# Mutating a minibinder against a DUF3846 domain-containing protein

The target is a DUF3846 domain-containing protein from Actinomycetes.

Target sequence: MSNLFRAVTIDVDGNAEAVQWDTTTGTLTHLQQAVGGLVDLVALHEHVTMWVNDEGIVKGMPMNIVATSIARGFGFTHQPYFGTAVFTGGGDEEGETLGLSEQHVEALMNLARLAQLQLA

Starting binder: PSLEEVSDLFLKQVLEKKKKIGPATPEEIEKAREAAGIEPEDISEEEIPVYEASDEELEKFKEMAKGKIMKVGPIDENSLLIVTSDGEAVVIRR

Structure prediction before any mutation:
Amino acid sequence: MSNLFRAVTIDVDGNAEAVQWDTTTGTLTHLQQAVGGLVDLVALHEHVTMWVNDEGIVKGMPMNIVATSIARGFGFTHQPYFGTAVFTGGGDEEGETLGLSEQHVEALMNLARLAQLQLA
Amino acid sequence: PSLEEVSDLFLKQVLEKKKKIGPATPEEIEKAREAAGIEPEDISEEEIPVYEASDEELEKFKEMAKGKIMKVGPIDENSLLIVTSDGEAVVIRR
Repeated sequence: MSNLFRAVTIDVDGNAEAVQWDTTTGTLTHLQQAVGGLVDLVALHEHVTMWVNDEGIVKGMPMNIVATSIARGFGFTHQPYFGTAVFTGGGDEEGETLGLSEQHVEALMNLARLAQLQLA
Repeated sequence: PSLEEVSDLFLKQVLEKKKKIGPATPEEIEKAREAAGIEPEDISEEEIPVYEASDEELEKFKEMAKGKIMKVGPIDENSLLIVTSDGEAVVIRR
């Protein structure tokens, strides 16, 4: 049985997508593919982590207004974020990244919609 | 803050931009509750405000009904009841 790993991606145009990855061989490759390079993390909440490209500013990636708005909602108000953002669960006891619960996927999809309405 | 708290905050921020056009009637609220299976105890406030929205905004709120954090009940083709996780309620009307 492959390991079912839930995540939400939000691109720079504000398109949110619920995804499921096969992480049998690890999570990092999927994260790197989604953000288009090496990753940096922002621990938004105990059960919600946001991942972005760690060179997004240097590479001139566009600001991700929706992801930045979501991060601000969790109190991360001091900086914008750039490029595609990926949302996962928190870490387990060994520091491995967990997928999102189904409830948290639905919540994040709704937050993206509210952020778009808020910004419109 | 929890996901629920952030969601409620964003909803309030969206509504701050909207024109408030009065309180909802009890008949409208009962209709929406019954249509969506929303229990009376899910709503903790006495008076439910109505906000004006565009067609596009109404459609986005309908899509959010799939989330467990907010409950959404149709009143008619032009209006929705939205109930937050903490029992606050609003009506959105085009």

All structures and binding effects here are computed rather than measured, and may be mistaken.

## Round 1

Carrying Leu3 to His, the binder is predicted to be far weaker than the starting design, which remains the reference. Leu3, in the binder's first helix, nestles among target Val48, Phe74, His104, Ala107 and Leu108. With histidine, no reliable bound arrangement emerges, probably because a polar ring suits this mostly hydrophobic patch poorly.

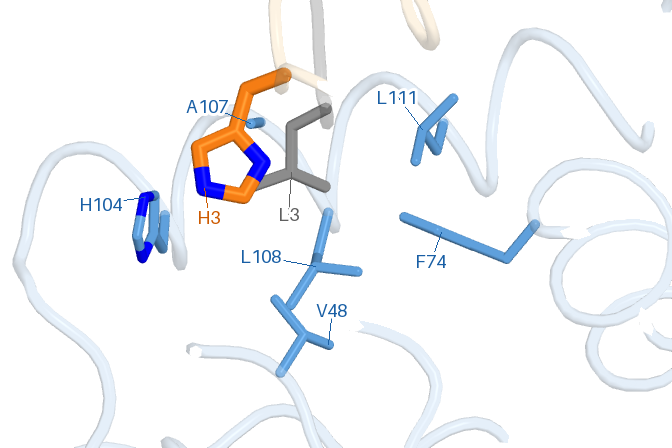
Leu3 to His, overlaid on the reference pose near target Val48, Phe74, His104 and Leu108, with the old side chain gray, the new one orange and target residues blue. In every panel, a dashed line is a polar contact in that particular model; the text goes by what most predictions agree on, which may be fewer bonds.

## Round 2

Glu4 to Gln goes in; the binder is expected to bind about as before. In the first helix, Glu4 only grazes target Gln103, and glutamine finds no lasting partner. The salt bridge from binder Glu63 to target Arg113 also disappears, suggesting that it matters little. The reference stays.

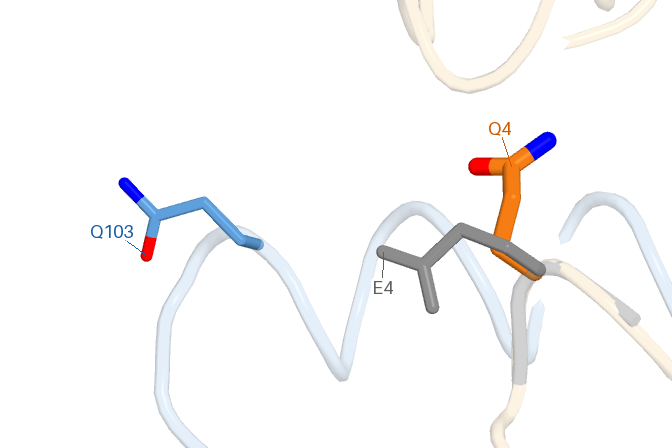
Glu4 to Gln beside target Gln103.

## Round 3

With Pro1 to Phe and Lys60 to Phe, the modelled binder appears to bind far less tightly. The N-terminal Pro1 rests on target Phe74, and Lys60, in the third helix, on target Leu117. The variant cannot be placed with confidence. Either new ring might be too bulky, and neither is kept.

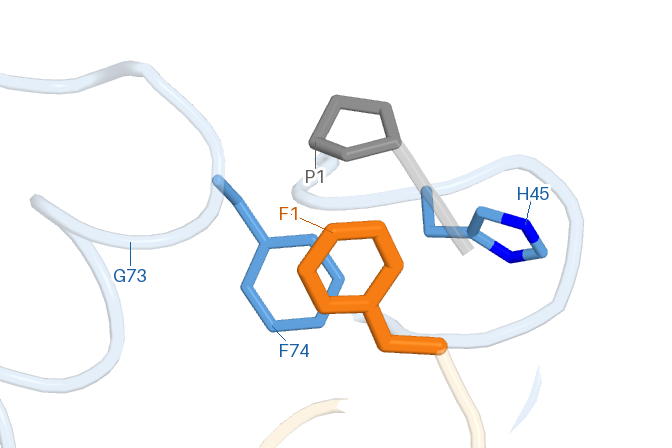
Pro1 to Phe, overlaid on the reference pose near target His45, Gly73 and Phe74.

## Round 4

Computed against the reference, Pro1 to Met with Gly67 to Asn is strongly negative for binding. Pro1 normally meets target Phe74, while the loop residue Gly67 skims target Glu106 and Asn110. The binding mode is now uncertain. Proline and glycine both have unusual backbone preferences, so either replacement could alter the local shape. Both are dropped.

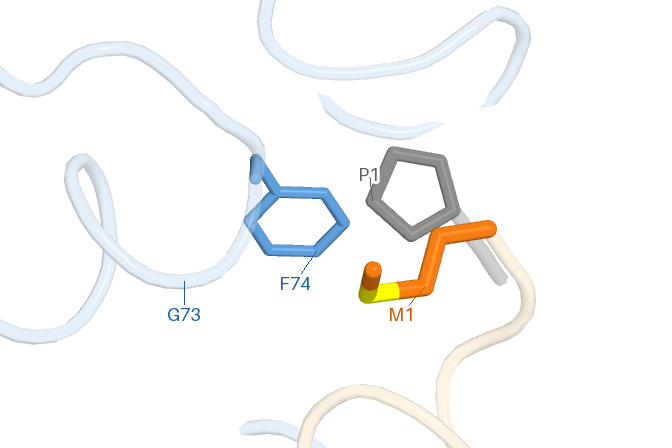
Pro1 to Met near target Gly73 and Phe74.

## Round 5

Carrying Glu4 to Thr and Met64 to Tyr, the binder is predicted to be much weaker, and the reference holds. Met64, in the third helix, lies against target Asn110, Arg113 and Leu114, and its backbone hydrogen-bonds to Asn110. No dependable complex results. Since peripheral Glu4 tolerates glutamine, replacing flexible methionine with a rigid ring is the likelier cause, though threonine may contribute.

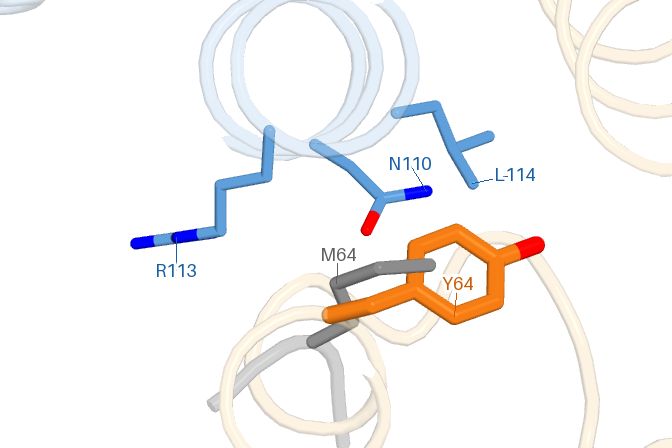
Met64 to Tyr beside target Asn110, Arg113 and Leu114.

## Round 6

Val6 to Ile and Phe10 to Tyr go in; the binder is now expected to bind far less readily. In the first helix, Val6 touches target Gly73, Phe74 and Leu111, while Phe10 fits among target Ser69, Ile70, Gly73, Leu111, Leu114 and Ala115. The variant has no convincing fit and is set aside. This surface may lack room for an extra methyl group, or a partner for a buried hydroxyl.

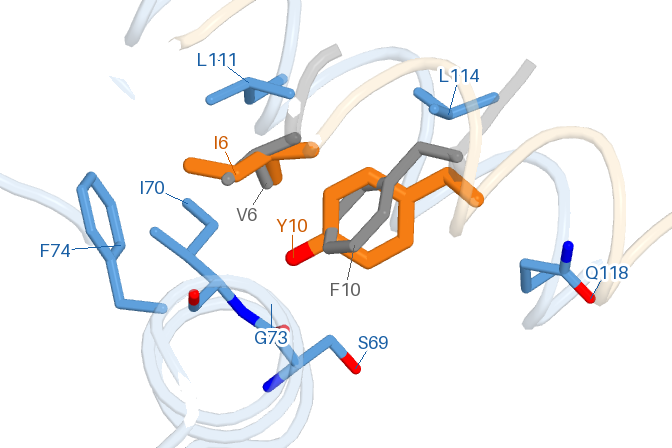
Val6 to Ile and Phe10 to Tyr among target Ser69, Ile70, Gly73, Phe74, Leu111 and Leu114.

## Round 7

With Leu3 to Ala, the modelled binder appears to bind much less tightly. Its position on the target becomes unclear. Alanine is nonpolar and favors helices, but probably cannot fill leucine's place between target Val48, Phe74 and Leu108, so size seems to matter here too. Leu3 stays.

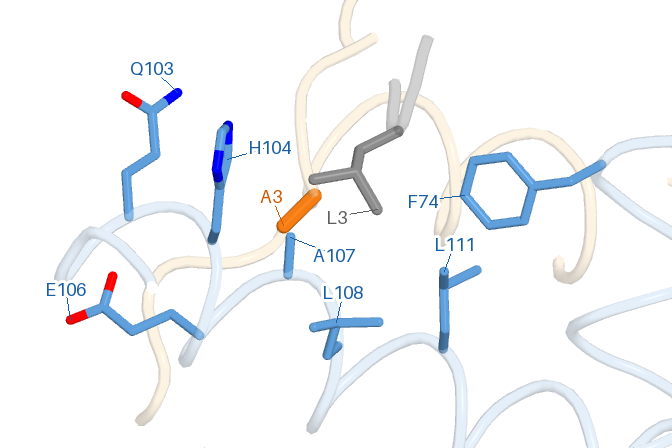
Leu3 to Ala, overlaid on the reference pose near target Phe74, His104, Ala107 and Leu108.

## Round 8

Computed against the reference, Val14 to Leu is essentially flat for binding. Valine, in the first helix, contacts target Leu117 and Gln118, whereas leucine keeps only Leu117. Meanwhile, binder Lys60 picks up target Gln116 and binder Phe61 picks up target Leu114. The gains and the loss may cancel, and the mutation is not adopted.

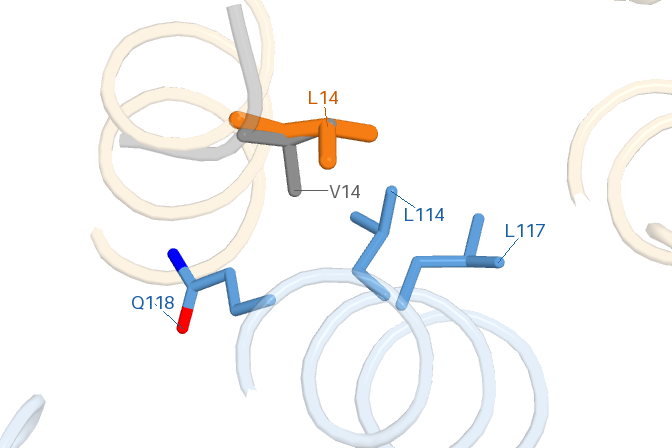
Val14 to Leu beside target Leu114, Leu117 and Gln118.

## Round 9

Carrying Lys60 to Arg and Met64 to Phe, the binder is predicted to be far weaker. The original third-helix residues together cover target Asn110, Arg113, Leu114 and Leu117, but the variant yields no trustworthy contacts and is discarded. As in round 5, an aromatic ring at binder position 64 is suspect, although neither round isolates it.

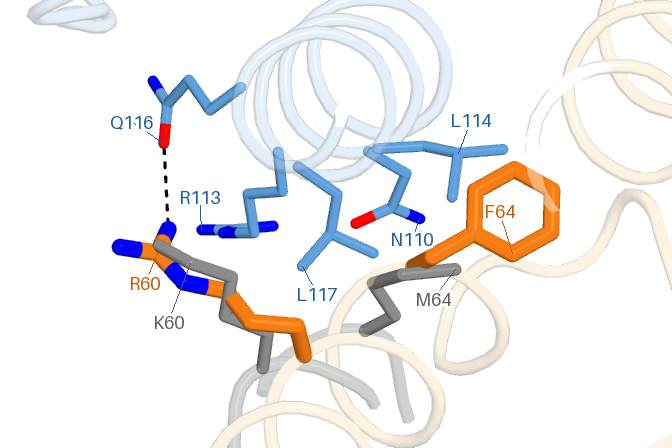
Lys60 to Arg and Met64 to Phe along target Asn110, Arg113, Leu114, Gln116 and Leu117.

## Round 10

Leu3 to Ala and Lys68 to Met go in; the binder is now expected to bind much less readily. Lys68, in a loop, only brushes target Glu106. The complex is again poorly defined. Losing Leu3's packing is enough to do this in round 7, and methionine offers no evident rescue. The reference is unchanged.

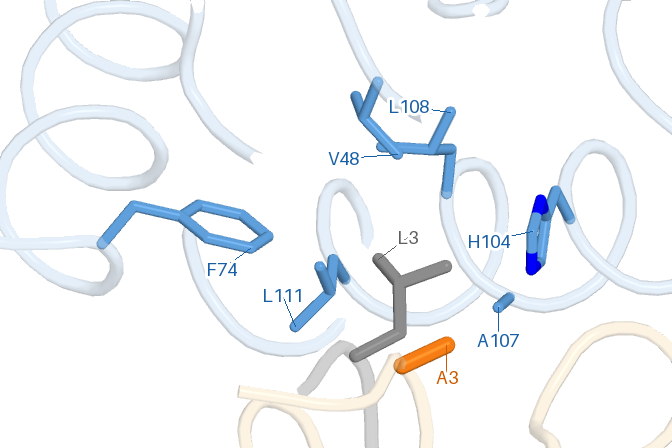
Leu3 to Ala, overlaid on the reference pose among target Val48, Phe74, His104 and Leu108.

## Round 11

With Ser7 to Trp and Lys17 to Leu, the modelled binder appears to bind far less tightly. In the first helix, Ser7 lightly touches target Leu111 and Leu114, and Lys17 hydrogen-bonds to the backbone of target Gln118. The variant finds no clear seat. Tryptophan may crowd the interface, and leucine's side chain cannot make that hydrogen bond. Neither is retained.

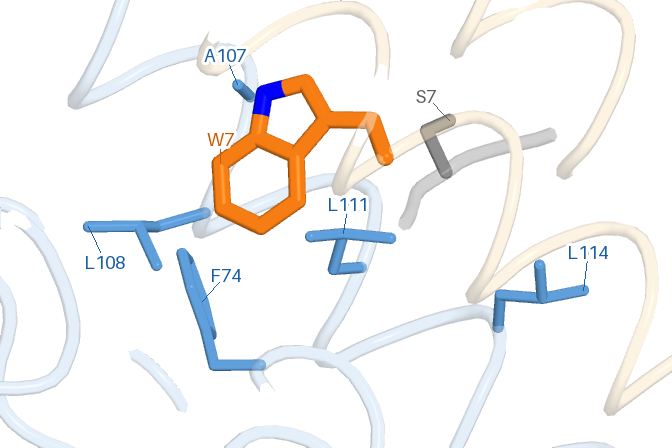
Ser7 to Trp near target Phe74, Ala107, Leu108, Leu111 and Leu114.

## Round 12

Computed against the reference, Leu3 to Phe with Leu11 to Gly is sharply negative for binding. No credible docking remains, and the pair is dropped. Phenylalanine may overfill leucine's site by target Val48 and Phe74. Binder Leu11 scarcely reaches target Leu114, but glycine there could destabilize the first helix.

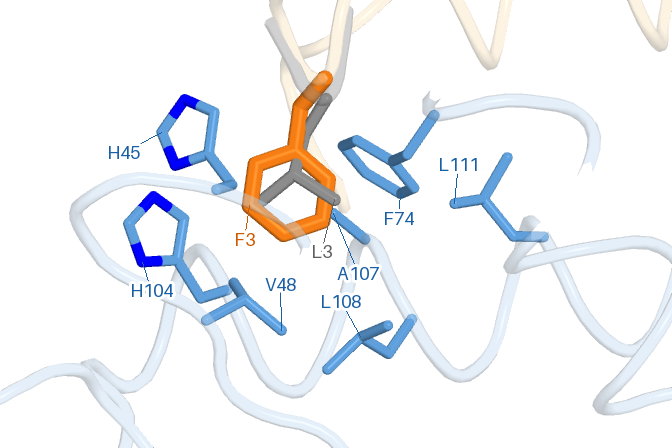
Leu3 to Phe among target His45, Val48, Phe74, His104 and Leu108.

## Round 13

Carrying Val14 to Ile and Ile69 to Asn, the binder is predicted to be stronger, and it becomes the reference. Ile14 keeps valine's contacts with target Leu117 and Gln118 and adds Leu114. In the loop, Ile69 leans only on target Ala107. Asn69 retains that contact, lies against target Glu106, and hydrogen-bonds to Glu106 and to both the side chain and backbone of target Gln103.

Binder Phe61 also gains target Leu114, and the backbone of binder Lys68 hydrogen-bonds to target Glu106. Fuller packing and a better polar match could both help, but their shares cannot be separated.

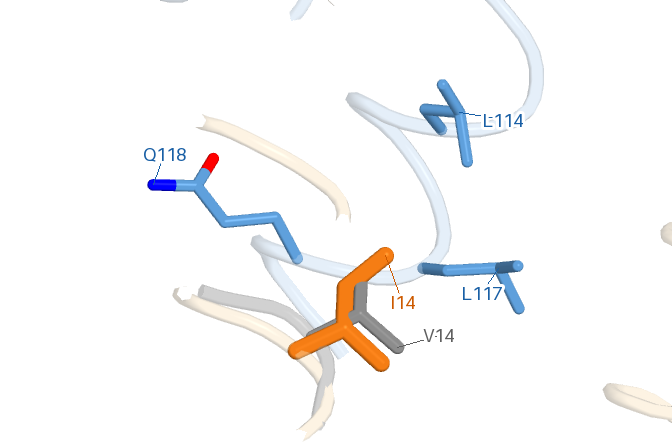
Val14 to Ile beside target Leu114, Leu117 and Gln118.

## Round 14

Phe10 to Leu goes in; the binder is now expected to bind far less readily. Leucine still reaches target Ser69 and Leu114 but loses Ile70, Gly73, Leu111 and Ala115. Binder Leu3 trades target Leu108 for His45, binder Lys17 loses its hydrogen bond to target Gln118, and binder Met64 loses its packing against target Asn110. A new hydrogen bond from binder Lys60 to target Gln116 does not compensate. The broad ring seems to seat the whole interface, and Phe10 stays.

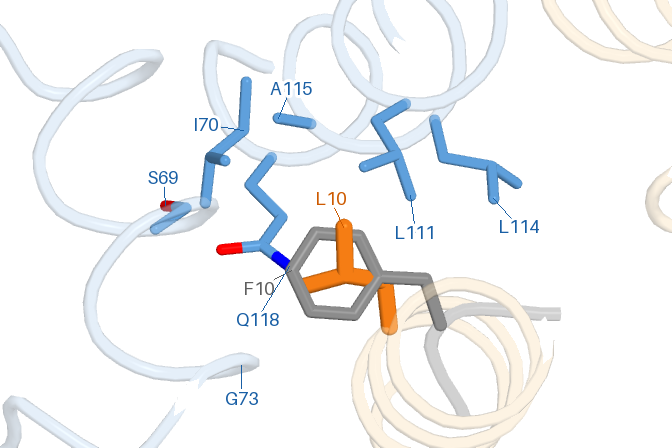
Phe10 to Leu among target Ser69, Ile70, Gly73, Leu111, Leu114 and Ala115.

## Round 15

With Pro23 to Glu, the modelled binder appears to bind more tightly, and it becomes the reference. This position lies in the binder's first strand, where neither residue makes lasting contact with the target. The contacts do not explain the gain.

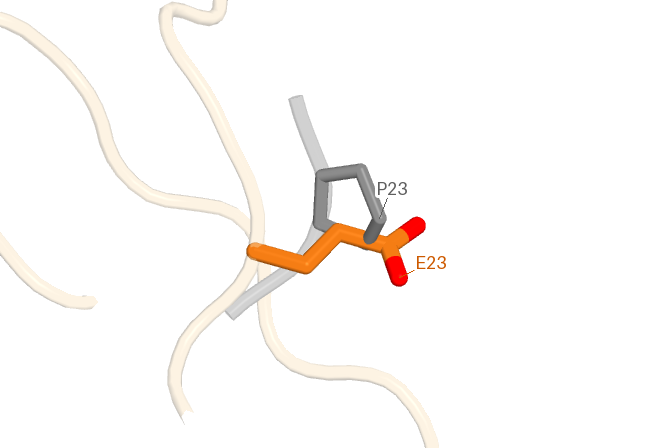
Pro23 to Glu, with no target residue near enough to draw.

## Round 16

Computed against the reference, Ser2 to His with Ile14 to Leu is strongly negative for binding. Ser2, in the N-terminal loop, skims target His45 and Phe74, while Ile14 rests on target Leu114, Leu117 and Gln118. The variant's placement is unresolved. Leucine's neutral showing in round 8 casts suspicion on histidine, but that comparison is with valine in an earlier design. Neither mutation is kept.

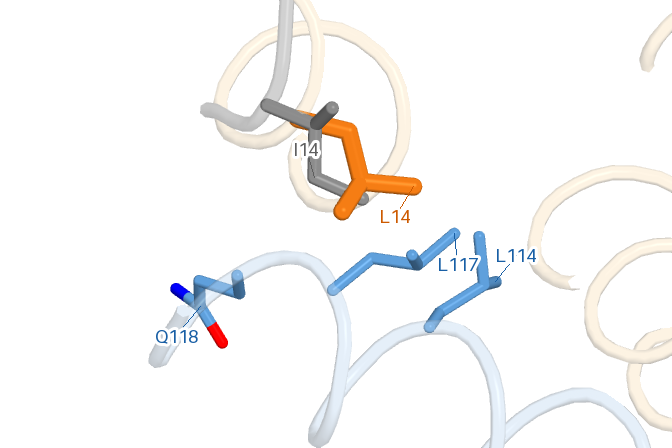
Ile14 to Leu, overlaid on the reference pose near target Leu114, Leu117 and Gln118.

## Round 17

Carrying Ser7 to Thr and Glu45 to Ser, the binder is predicted to be stronger, and both mutations join the reference. Threonine, like serine, only grazes target Leu111 and Leu114, and binder position 45, in a loop, has no stable contact before or after. Binder Leu11 now settles onto target Leu114, while binder Asn69 leaves target Ala107. A subtle adjustment of the first helix may help, but neither mutation can be credited alone.

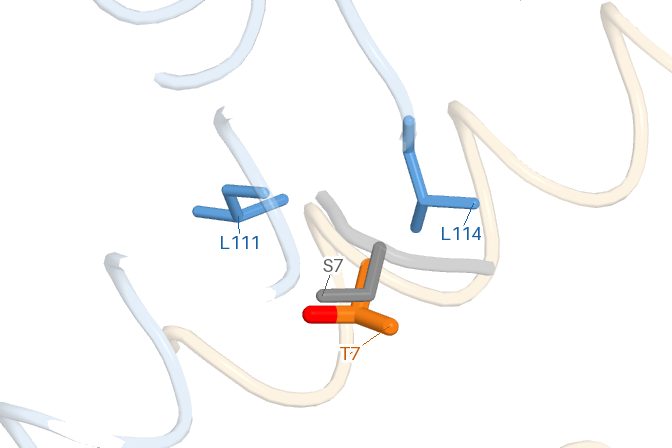
Ser7 to Thr beside target Leu111 and Leu114.

## Round 18

Pro1 to Val and Val6 to Trp go in; the binder is now expected to bind much less readily. Both original residues touch target Phe74, and Val6 also meets target Gly73 and Leu111. No well-defined complex forms in the prediction. Tryptophan plausibly wedges the helices apart, though losing proline may also matter. The reference stands.

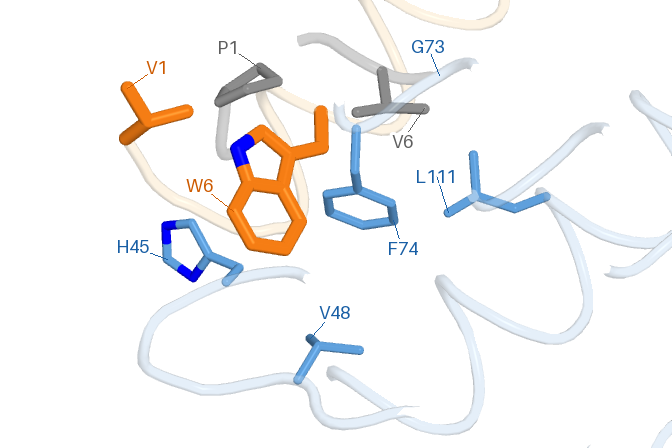
Pro1 to Val and Val6 to Trp near target His45, Val48, Gly73, Phe74 and Leu111.

## The final design

The best design comes from round 17 and is predicted to bind far better than the start. It carries Ser7 to Thr, Val14 to Ile, Pro23 to Glu, Glu45 to Ser and Ile69 to Asn.

Final binder: PSLEEVTDLFLKQILEKKKKIGEATPEEIEKAREAAGIEPEDISSEEIPVYEASDEELEKFKEMAKGKNMKVGPIDENSLLIVTSDGEAVVIRR

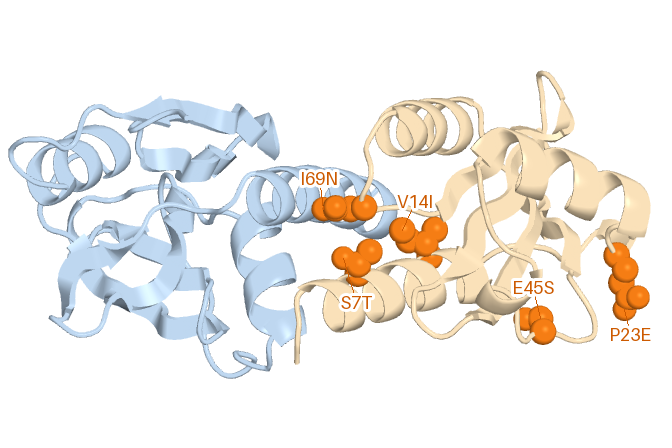
The final complex, with the target pale blue, the binder pale orange and side chains that differ from the start as orange spheres.

## What this target wants from a binder

The predictions favor a closely fitted hydrophobic face on the binder's first helix. The clearest preferences are leucine at position 3, against target Val48, Phe74 and Leu108, and phenylalanine at position 10, between the target helices bearing Ile70 and Leu111. Binder Pro1, Val6, Leu11 and Ile14 extend this face, with a small residue at position 7. From the third helix, Lys60, Phe61 and a flexible Met64 cover the target between Asn110 and Leu117.

At the edges, the favored design uses hydrogen bonds: binder Gln13 and Lys17 to target Gln118, and the binder loop around Asn69 to target Gln103 and Glu106.

The predictions disfavor histidine or alanine at binder position 3 and leucine at position 10. On the weaker evidence of paired mutations, they also discourage replacing Pro1, adding a hydroxyl to Phe10, putting glycine in the first helix, or introducing bulky aromatic rings at binder positions 3, 6, 7 and 64.